Editing a nanobody against a secreted protein from Actinomycetes

The target is a secreted protein from Actinomycetes, or possibly one domain of it: MSERTTLMCYNDNHGYGWRHVDLFVHDAEGRELNWVHWQAPADGPDVADEVTARVEPRLKRTSEWRHAVSAGGVDYWEADAAWEDE

The starting binder is a nanobody, numbered sequentially along its chain: QVKLEESGGGLVQAGRSLRLSCAASEHSSSIAAMGWFRQAPGKERESVAVIYWRSGSTSYADSVKGRFTISRDNAKKTLYLQMNSLKPEDTAVYYCAALYKPPDGFVSWGQGTQVTVSS

Modelled complex:
């Protein structure tokens, strides 16, 4: 059973001030197993990397950020991630 | 999409308090955040307070910090805004909103509830 851990971050395209980084864990069938998040001080993937390194230093991004646009017109980025053992 | 229904608005004297409620019609596992927004006559809608659904962390507009508190009751699927020390400047229609995570990424809005603060 192979779990997939991903990070997601966003632009605040609508000016609502909603800025955060999401961490998702899904199973092999794509079922969500876990979802946590933390606030980010600004938009975009560079800030997402900085805040993630501070909040969860054992979590490493293992792919490039992949850009997409949501149905609601929000730019977002997704990347693969993995936990480093202690 | 979740249906959102606000209540608790009304006419209140400055310095007093009100508590707004927002009932969600159903649970949605796709909601990343919920918040309160307001729109005064002739002004653009502005964010008032946000709660991030998974962590419970909150953020507030500077104009309401220390006076307003956003909270939630997961069992009742209800979002609250406690508004203390109300000022005439707080007069607005208050909206409850829910942000969906990608790939949806849209915002569901309630119908709004009027808050009028008289001096």
């Amino acid at each position: 059973m192979s779990e997939r851990t991903t990070l997601m971050c966003y632009n605040d395209n609508h000016g609502y001030g909603w800025r955060h980084v999401d961490l998702f864990v899904h199973d092999a069938e794509g079922r969500e197993l876990n979802w946590v998040h933390w606030q980010a001080p600004a938009d975009g993937p560079d800030v997402a990397d900085e805040v993630t390194a501070r909040v969860e230093p054992r979590l490493k991004r293992t792919s490039e950020w992949r850009h997409a646009v949501s149905a609601g017109g929000v730019d977002y980025w997704e990347a693969d991630a993995a936990w480093e053992d202690e | 999409q979740v249906k959102l229904e606000e209540s608790g608005g009304g006419l209140v004297q400055a310095g007093r308090s009100l508590r707004l409620s927002c009932a969600a019609s159903e649970h949605s596992s796709s909601i990343a955040a919920m918040g309160w927004f307001r729109q005064a006559p002739g002004k653009e809608r502005e964010s008032v307070a946000v709660i991030y659904w998974r962590s419970g962390s909150t953020s507030y507009a500077d104009s309401v910090k220390g006076r307003f508190t956003i909270s939630r009751d997961n069992a009742k699927k209800t979002l609250y805004l406690q508004m203390n020390s109300l000022k005439p400047e707080d007069t607005a229609v208050y909206y409850c909103a829910a942000l969906y995570k990608p790939p949806d990424g849209f915002v569901s809005w309630g119908q709004g509830t009027q808050v009028t603060v008289s001096s």

All the structures described here, and all the gains, losses and ties, are computed estimates, not measurements.

1. Basically, L99M/P102K/D104Y pushed predicted binding nowhere, and the starting design remained the incumbent. In the binder's CDR3, Met99 lay against target Trp18 as leucine had. Pro102 had rested on target Met8, Tyr10 and Tyr76, whereas lysine found no lasting partner. The backbone hydrogen bonds from binder positions 103 and 104 to target Ala71 and Gly72 gave way to one from Tyr104 to target Ser70. These contacts do not explain the tie.

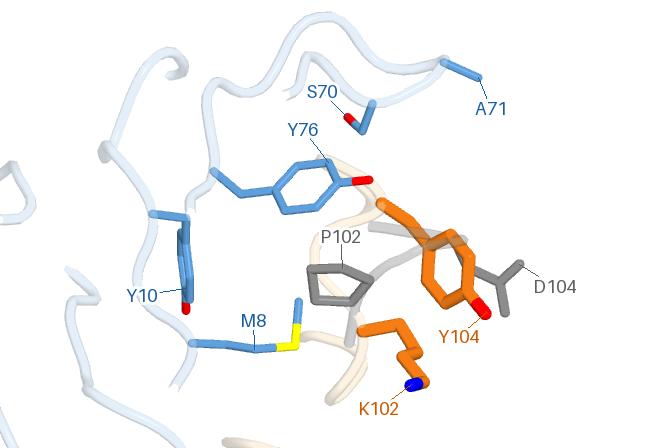
D104Y and P102K near target Met8, Tyr10, Ser70, Ala71 and Tyr76, with old side chains in gray, new ones in orange and target residues in blue. In every panel, a dashed line is a polar contact in that particular model; some don't hold up in repeat predictions, and the text doesn't count them.

2. Taken alone, the L99G variant was predicted to bind less tightly than the incumbent. Binder Leu99 had packed against Trp18 in a target loop, and with glycine the complex could not be modelled reliably. Methionine had kept that contact, so the position probably benefited from a sizable nonpolar side chain.

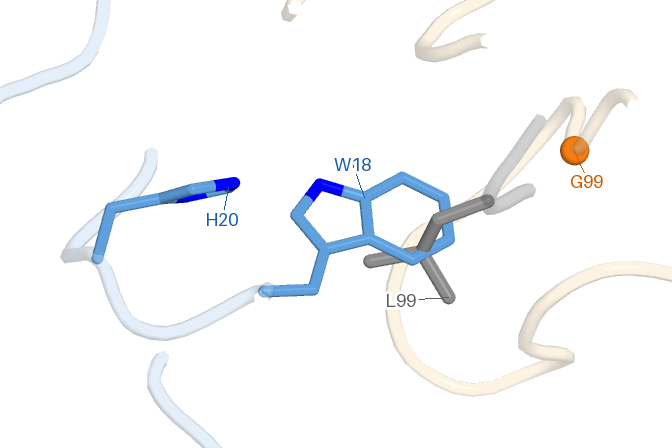
L99G beside target Trp18 and His20.

3. With Y52R/S59N/A98V, predicted binding deteriorated versus the incumbent. Tyr52, in the binder's CDR2, had hydrogen-bonded to the backbone of target Arg19 and packed against Arg19, His20, His37 and Gln39. Binder Ser59 had only grazed target Gln39, and Ala98 had no regular partner. The variant gave no dependable binding mode. Losing the tyrosine ring was the likeliest cause, although the edits were not separated.

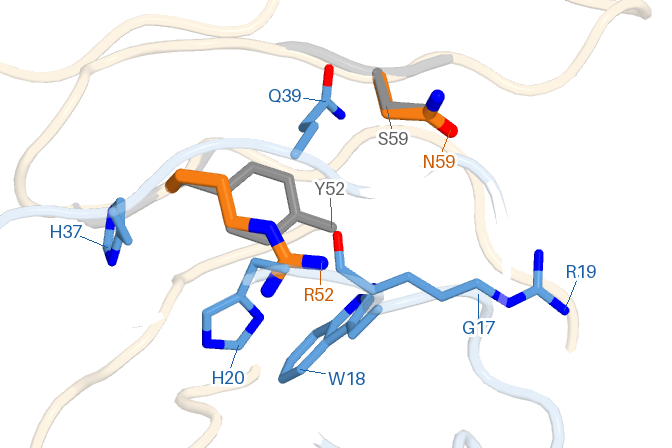
Y52R and S59N, laid onto the earlier design's pose, near target Arg19, His20, His37 and Gln39.

4. It seemed from the prediction that Y52E/S55L/D104L, when placed in the incumbent, was unfavorable to binding. Binder Ser55 and Asp104 had made backbone hydrogen bonds, the first to target His37 and the second to target Ala71 and Gly72. The variant's placement was too uncertain to show whether these survived. Glutamate, like arginine, lacks the broad aromatic face of binder Tyr52, which again made that edit a suspect.

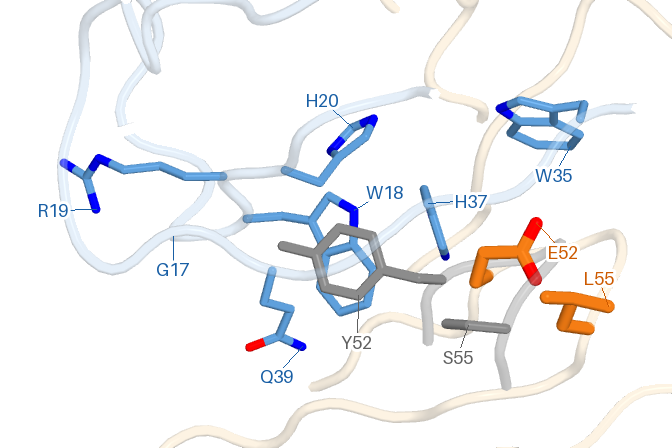
Y52E and S55L near target Arg19, His20, Trp35, His37 and Gln39.

5. What R54G/T58N/F106G did to predicted binding, relative to the incumbent, was reduce it. Arg54 in the binder's CDR2 had packed against Trp35 and His37 on a target strand, hydrogen-bonding to the backbone of Trp35 and, through its own backbone, to His37. Binder Thr58 and Phe106 had merely brushed the target. No trustworthy complex emerged, plausibly because of the lost arginine, though the paired glycines may also have loosened the loops.

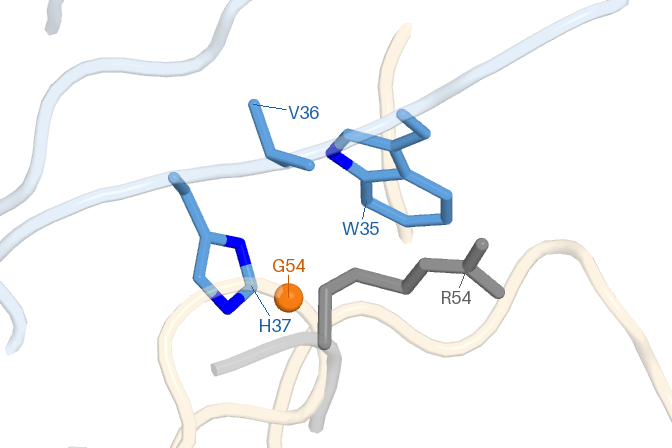
R54G, laid onto the earlier design's pose, beside target Trp35, Val36 and His37.

6. The outcome of K101R was a large predicted gain in binding, and this variant became the incumbent. In the binder's CDR3, Arg101 packed against target Phe24 and Trp35 and formed a salt bridge with target Glu32, just as lysine had. The unchanged partners do not explain the gain. One possibility is that arginine's flat guanidinium group stacked better on the rings while still pairing with the carboxylate.

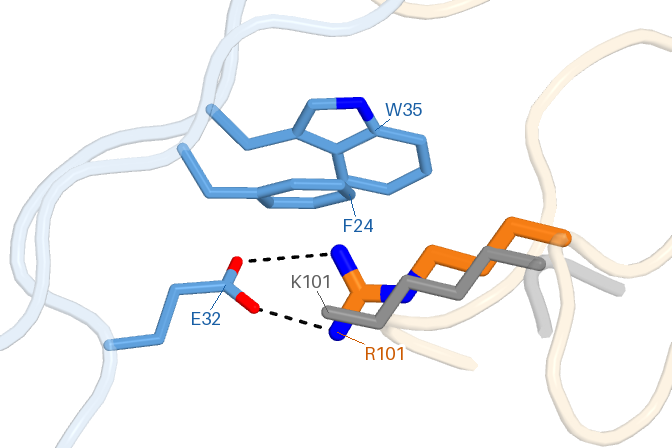
K101R among target Phe24, Glu32 and Trp35.

7. Basically, R54F pushed predicted binding sharply downward. The variant had no convincing docked arrangement, so the binder's contacts with target Trp35 and His37 could not be followed. Phenylalanine offers a surface for packing, but its side chain cannot donate a hydrogen bond to the Trp35 backbone. Together with the glycine variant, this suggested that the site needed arginine's reach and polar tip.

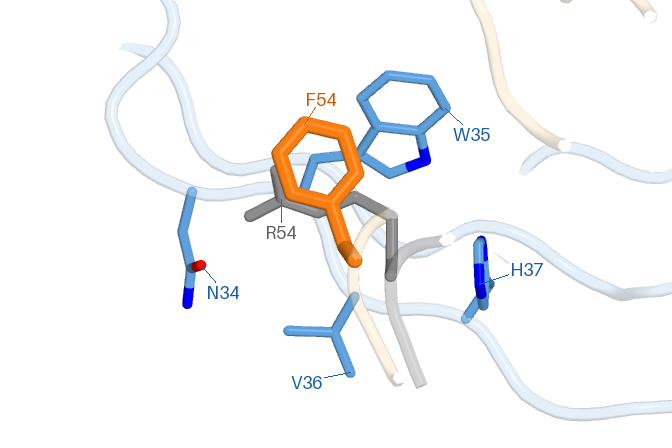
R54F beside target Asn34, Trp35, Val36 and His37.

8. Taken as a pair, S29Y/G105F was predicted to bind more tightly than the incumbent, and replaced it. Tyr29 in the binder's CDR1 only skimmed target Trp35, as serine had. In CDR3, Gly105 had hardly reached the target, whereas Phe105 packed against Tyr10, Val74 and Tyr76 on its strands. Binder Pro102 shifted from target Tyr10 and Tyr76 toward His20, Asp22 and Phe24, and binder Pro103 lost its backbone hydrogen bond to target Ala71. Covering a nonpolar patch with a ring was the likely benefit, although neither edit was tested alone.

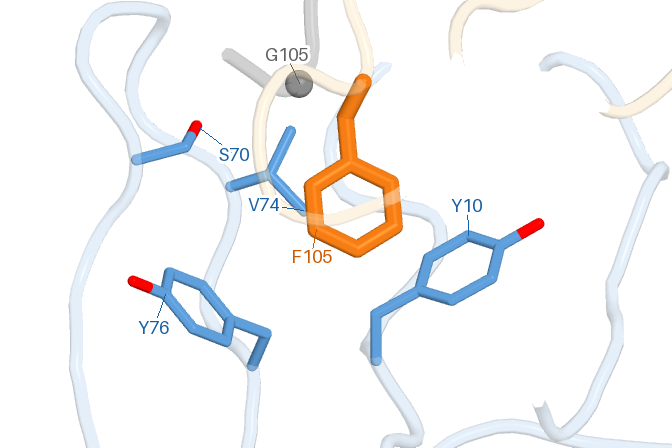
G105F near target Tyr10, Ser70, Val74 and Tyr76.

9. With G35F/V107T, predicted binding deteriorated steeply versus the incumbent. Gly35 in the binder's CDR1 had made only glancing contact with target Trp18, while Val107 in CDR3 had packed against target Tyr16. The variant added a bulky ring at one position and a hydroxyl at the other. Its position on the target was left unresolved, so neither edit could be singled out.

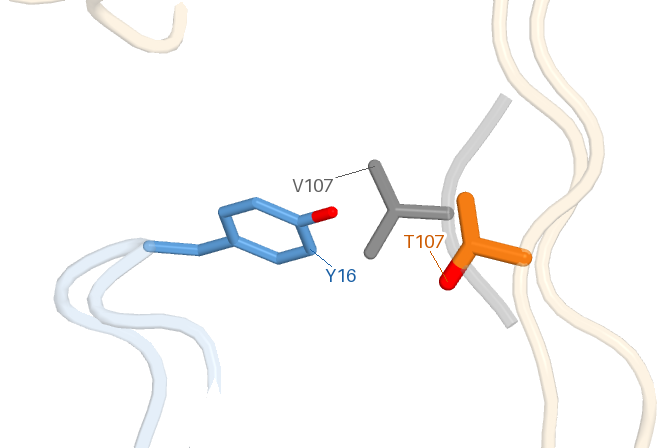
V107T beside target Tyr16.

10. It seemed that G35F, when placed in the incumbent by itself, was strongly unfavorable to predicted binding. Again no reliable complex formed in the model. This edit was therefore enough to cause a large loss without V107T. Perhaps the ring could not settle beside target Trp18 with the neighboring binder residues as they then stood.

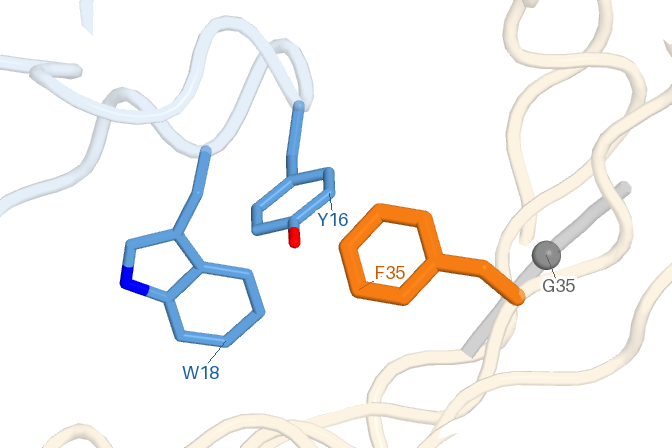
G35F near target Tyr16 and Trp18.

11. What M34R/Y52Q did to predicted binding was reduce it greatly. Binder Met34 had been at the fringe of target Trp18, while Tyr52 had packed against target Trp18, His20, His37 and Gln39 and hydrogen-bonded to the Arg19 backbone. The variant could not be placed with confidence. Glutamine lacks the tyrosine ring, but position 34 usually points into a nanobody's core, where arginine could also have been disruptive.

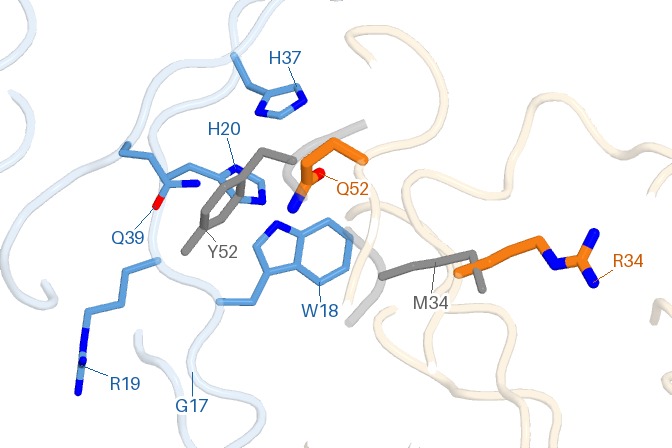
Y52Q and M34R near target Trp18, Arg19, His20, His37 and Gln39.

12. The outcome of P103G was a large loss of predicted binding. In the incumbent, Pro103 of the binder's CDR3 had rested on target Tyr76, and with glycine the binding mode became uncertain. Proline both stiffens a loop and sits well against an aromatic ring, so glycine probably sacrificed shape and packing together.

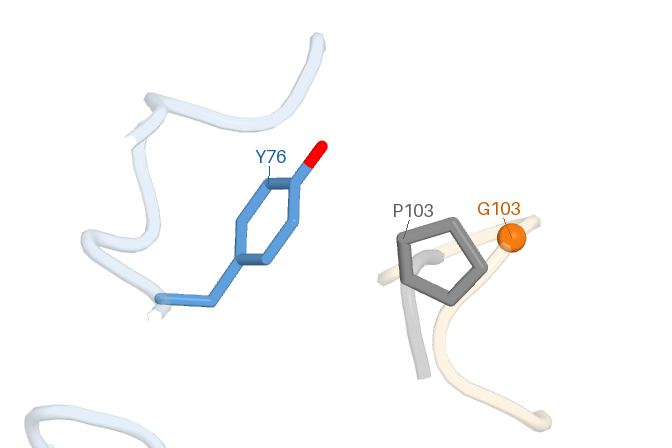
P103G beside target Tyr76.

13. Basically, P103Q pushed predicted binding far downward. Binder Gln103 kept no steady hold on the target. Its neighbor Pro102 left target His20 and Asp22 and returned to Tyr10. Binder Arg54 lost contact with target Val36, while binder Ser55 regained a backbone hydrogen bond to target His37. Since both a tiny and a longer replacement fared poorly, proline's rigid ring probably mattered in itself.

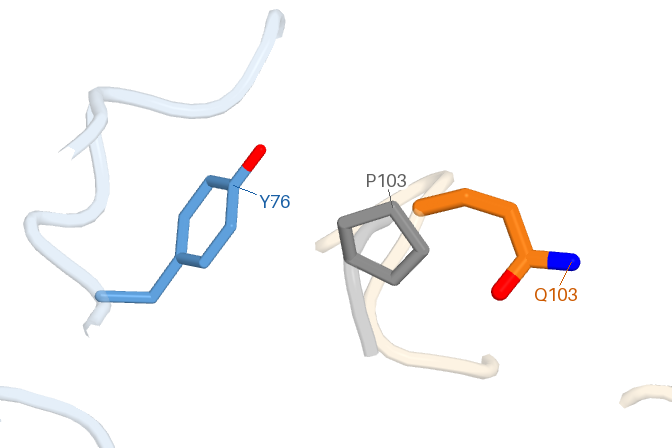
P103Q beside target Tyr76.

14. Taken alone, the R101M variant was predicted to bind far less tightly than the incumbent. Binder Arg101 had lain against target Phe24 and Trp35 while pairing with Glu32, and methionine yielded no credible pose. It is long and flexible enough to pack, but cannot form a salt bridge. The ranking of lysine below arginine, and this loss, suggested that both positive charge and shape counted.

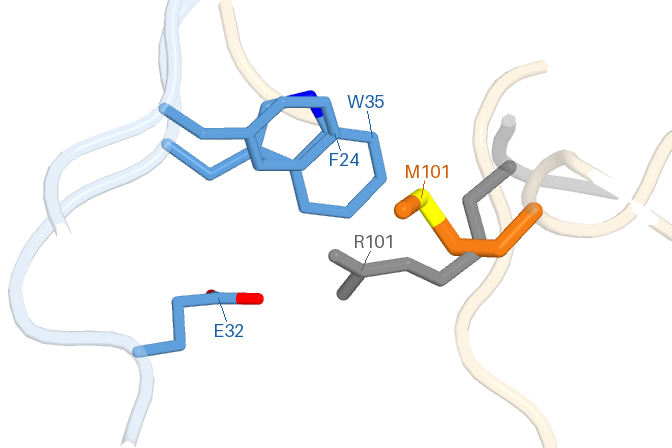
R101M among target Phe24, Glu32 and Trp35.

15. With A33M/G35F/V107T, predicted binding improved greatly, and this variant became the incumbent. In the binder's CDR1, Met33 kept alanine's contact with target Trp18 and also reached His20, while Phe35 packed against target Tyr16 and Trp18. Binder Thr107 still lay against Tyr16 and added a hydrogen bond to it. Nearby, binder Ser47 traded a hydrogen bond to Trp18 for one to the Tyr16 backbone. Binder Ser47 and Ser59 now packed on Trp18, and Phe37 and Tyr52 no longer did. G35F/V107T had fared very poorly in the same incumbent, so adding A33M made the difference, perhaps by helping Trp18 settle in a way that accommodated Phe35. The effect of A33M alone remained unknown.

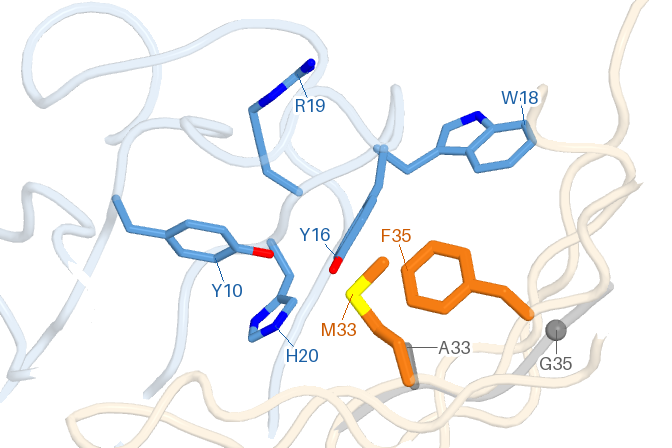
A33M and G35F near target Tyr10, Tyr16, Trp18, Arg19 and His20.

16. It seemed that F105E, when placed in the incumbent, was highly unfavorable to predicted binding. Binder Phe105 had covered target Tyr10, Val74 and Tyr76, and the glutamate variant had no well-defined placement. Burying a carboxylate against that largely nonpolar patch would be costly, which supported the earlier inference that the ring was useful.

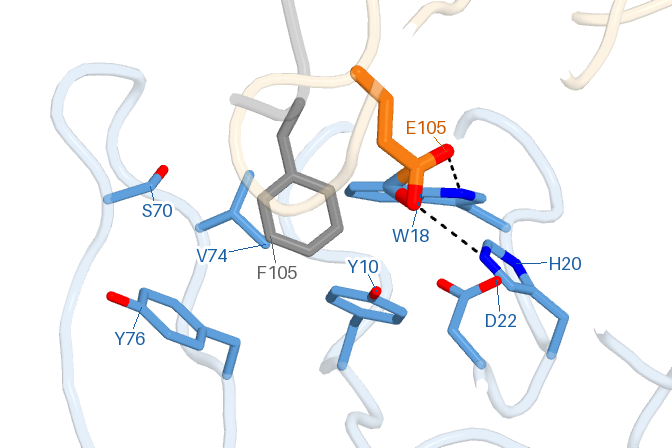
F105E near target Tyr10, Ser70, Val74 and Tyr76.

The best design overall was variant 15, which carried S29Y/A33M/G35F/K101R/G105F/V107T. It had a confidently modelled interface and was predicted to bind far better than the start.

Its sequence was: QVKLEESGGGLVQAGRSLRLSCAASEHSYSIAMMFWFRQAPGKERESVAVIYWRSGSTSYADSVKGRFTISRDNAKKTLYLQMNSLKPEDTAVYYCAALYRPPDFFTSWGQGTQVTVSS

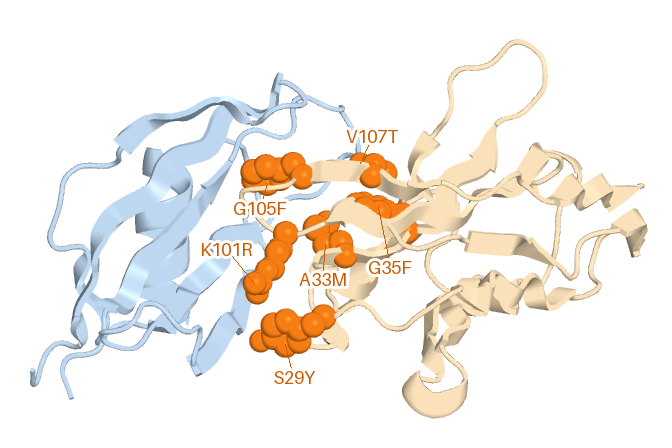
The whole final complex, with the target in pale blue, the binder in pale orange and the side chains that differ from the start as orange spheres.

For this target, the predictions favored a binder that covered exposed aromatic residues and added a few well-placed polar bonds. In CDR3, they favored arginine at 101 to meet target Phe24, Trp35 and Glu32, proline at 103 against target Tyr76, and phenylalanine at 105 over target Tyr10, Val74 and Tyr76. In CDR2, they favored keeping Arg54 along target Trp35 and His37, and Tyr52 against target His20, His37 and Gln39, although Tyr52 was only ever replaced alongside other edits. Around the target's Tyr16 and Trp18 loop, they favored binder Met33, Phe35 and Thr107 as a set, with framework Phe37, Ser47 and Trp109 completing the contact.

The predictions argued against glycine at binder position 99, glycine or glutamine at 103, an uncharged side chain such as methionine at 101, glutamate at 105, and the loss of arginine's polar tip at 54. They also argued against introducing Phe35 without Met33, since the value of that ring depended on its neighbors.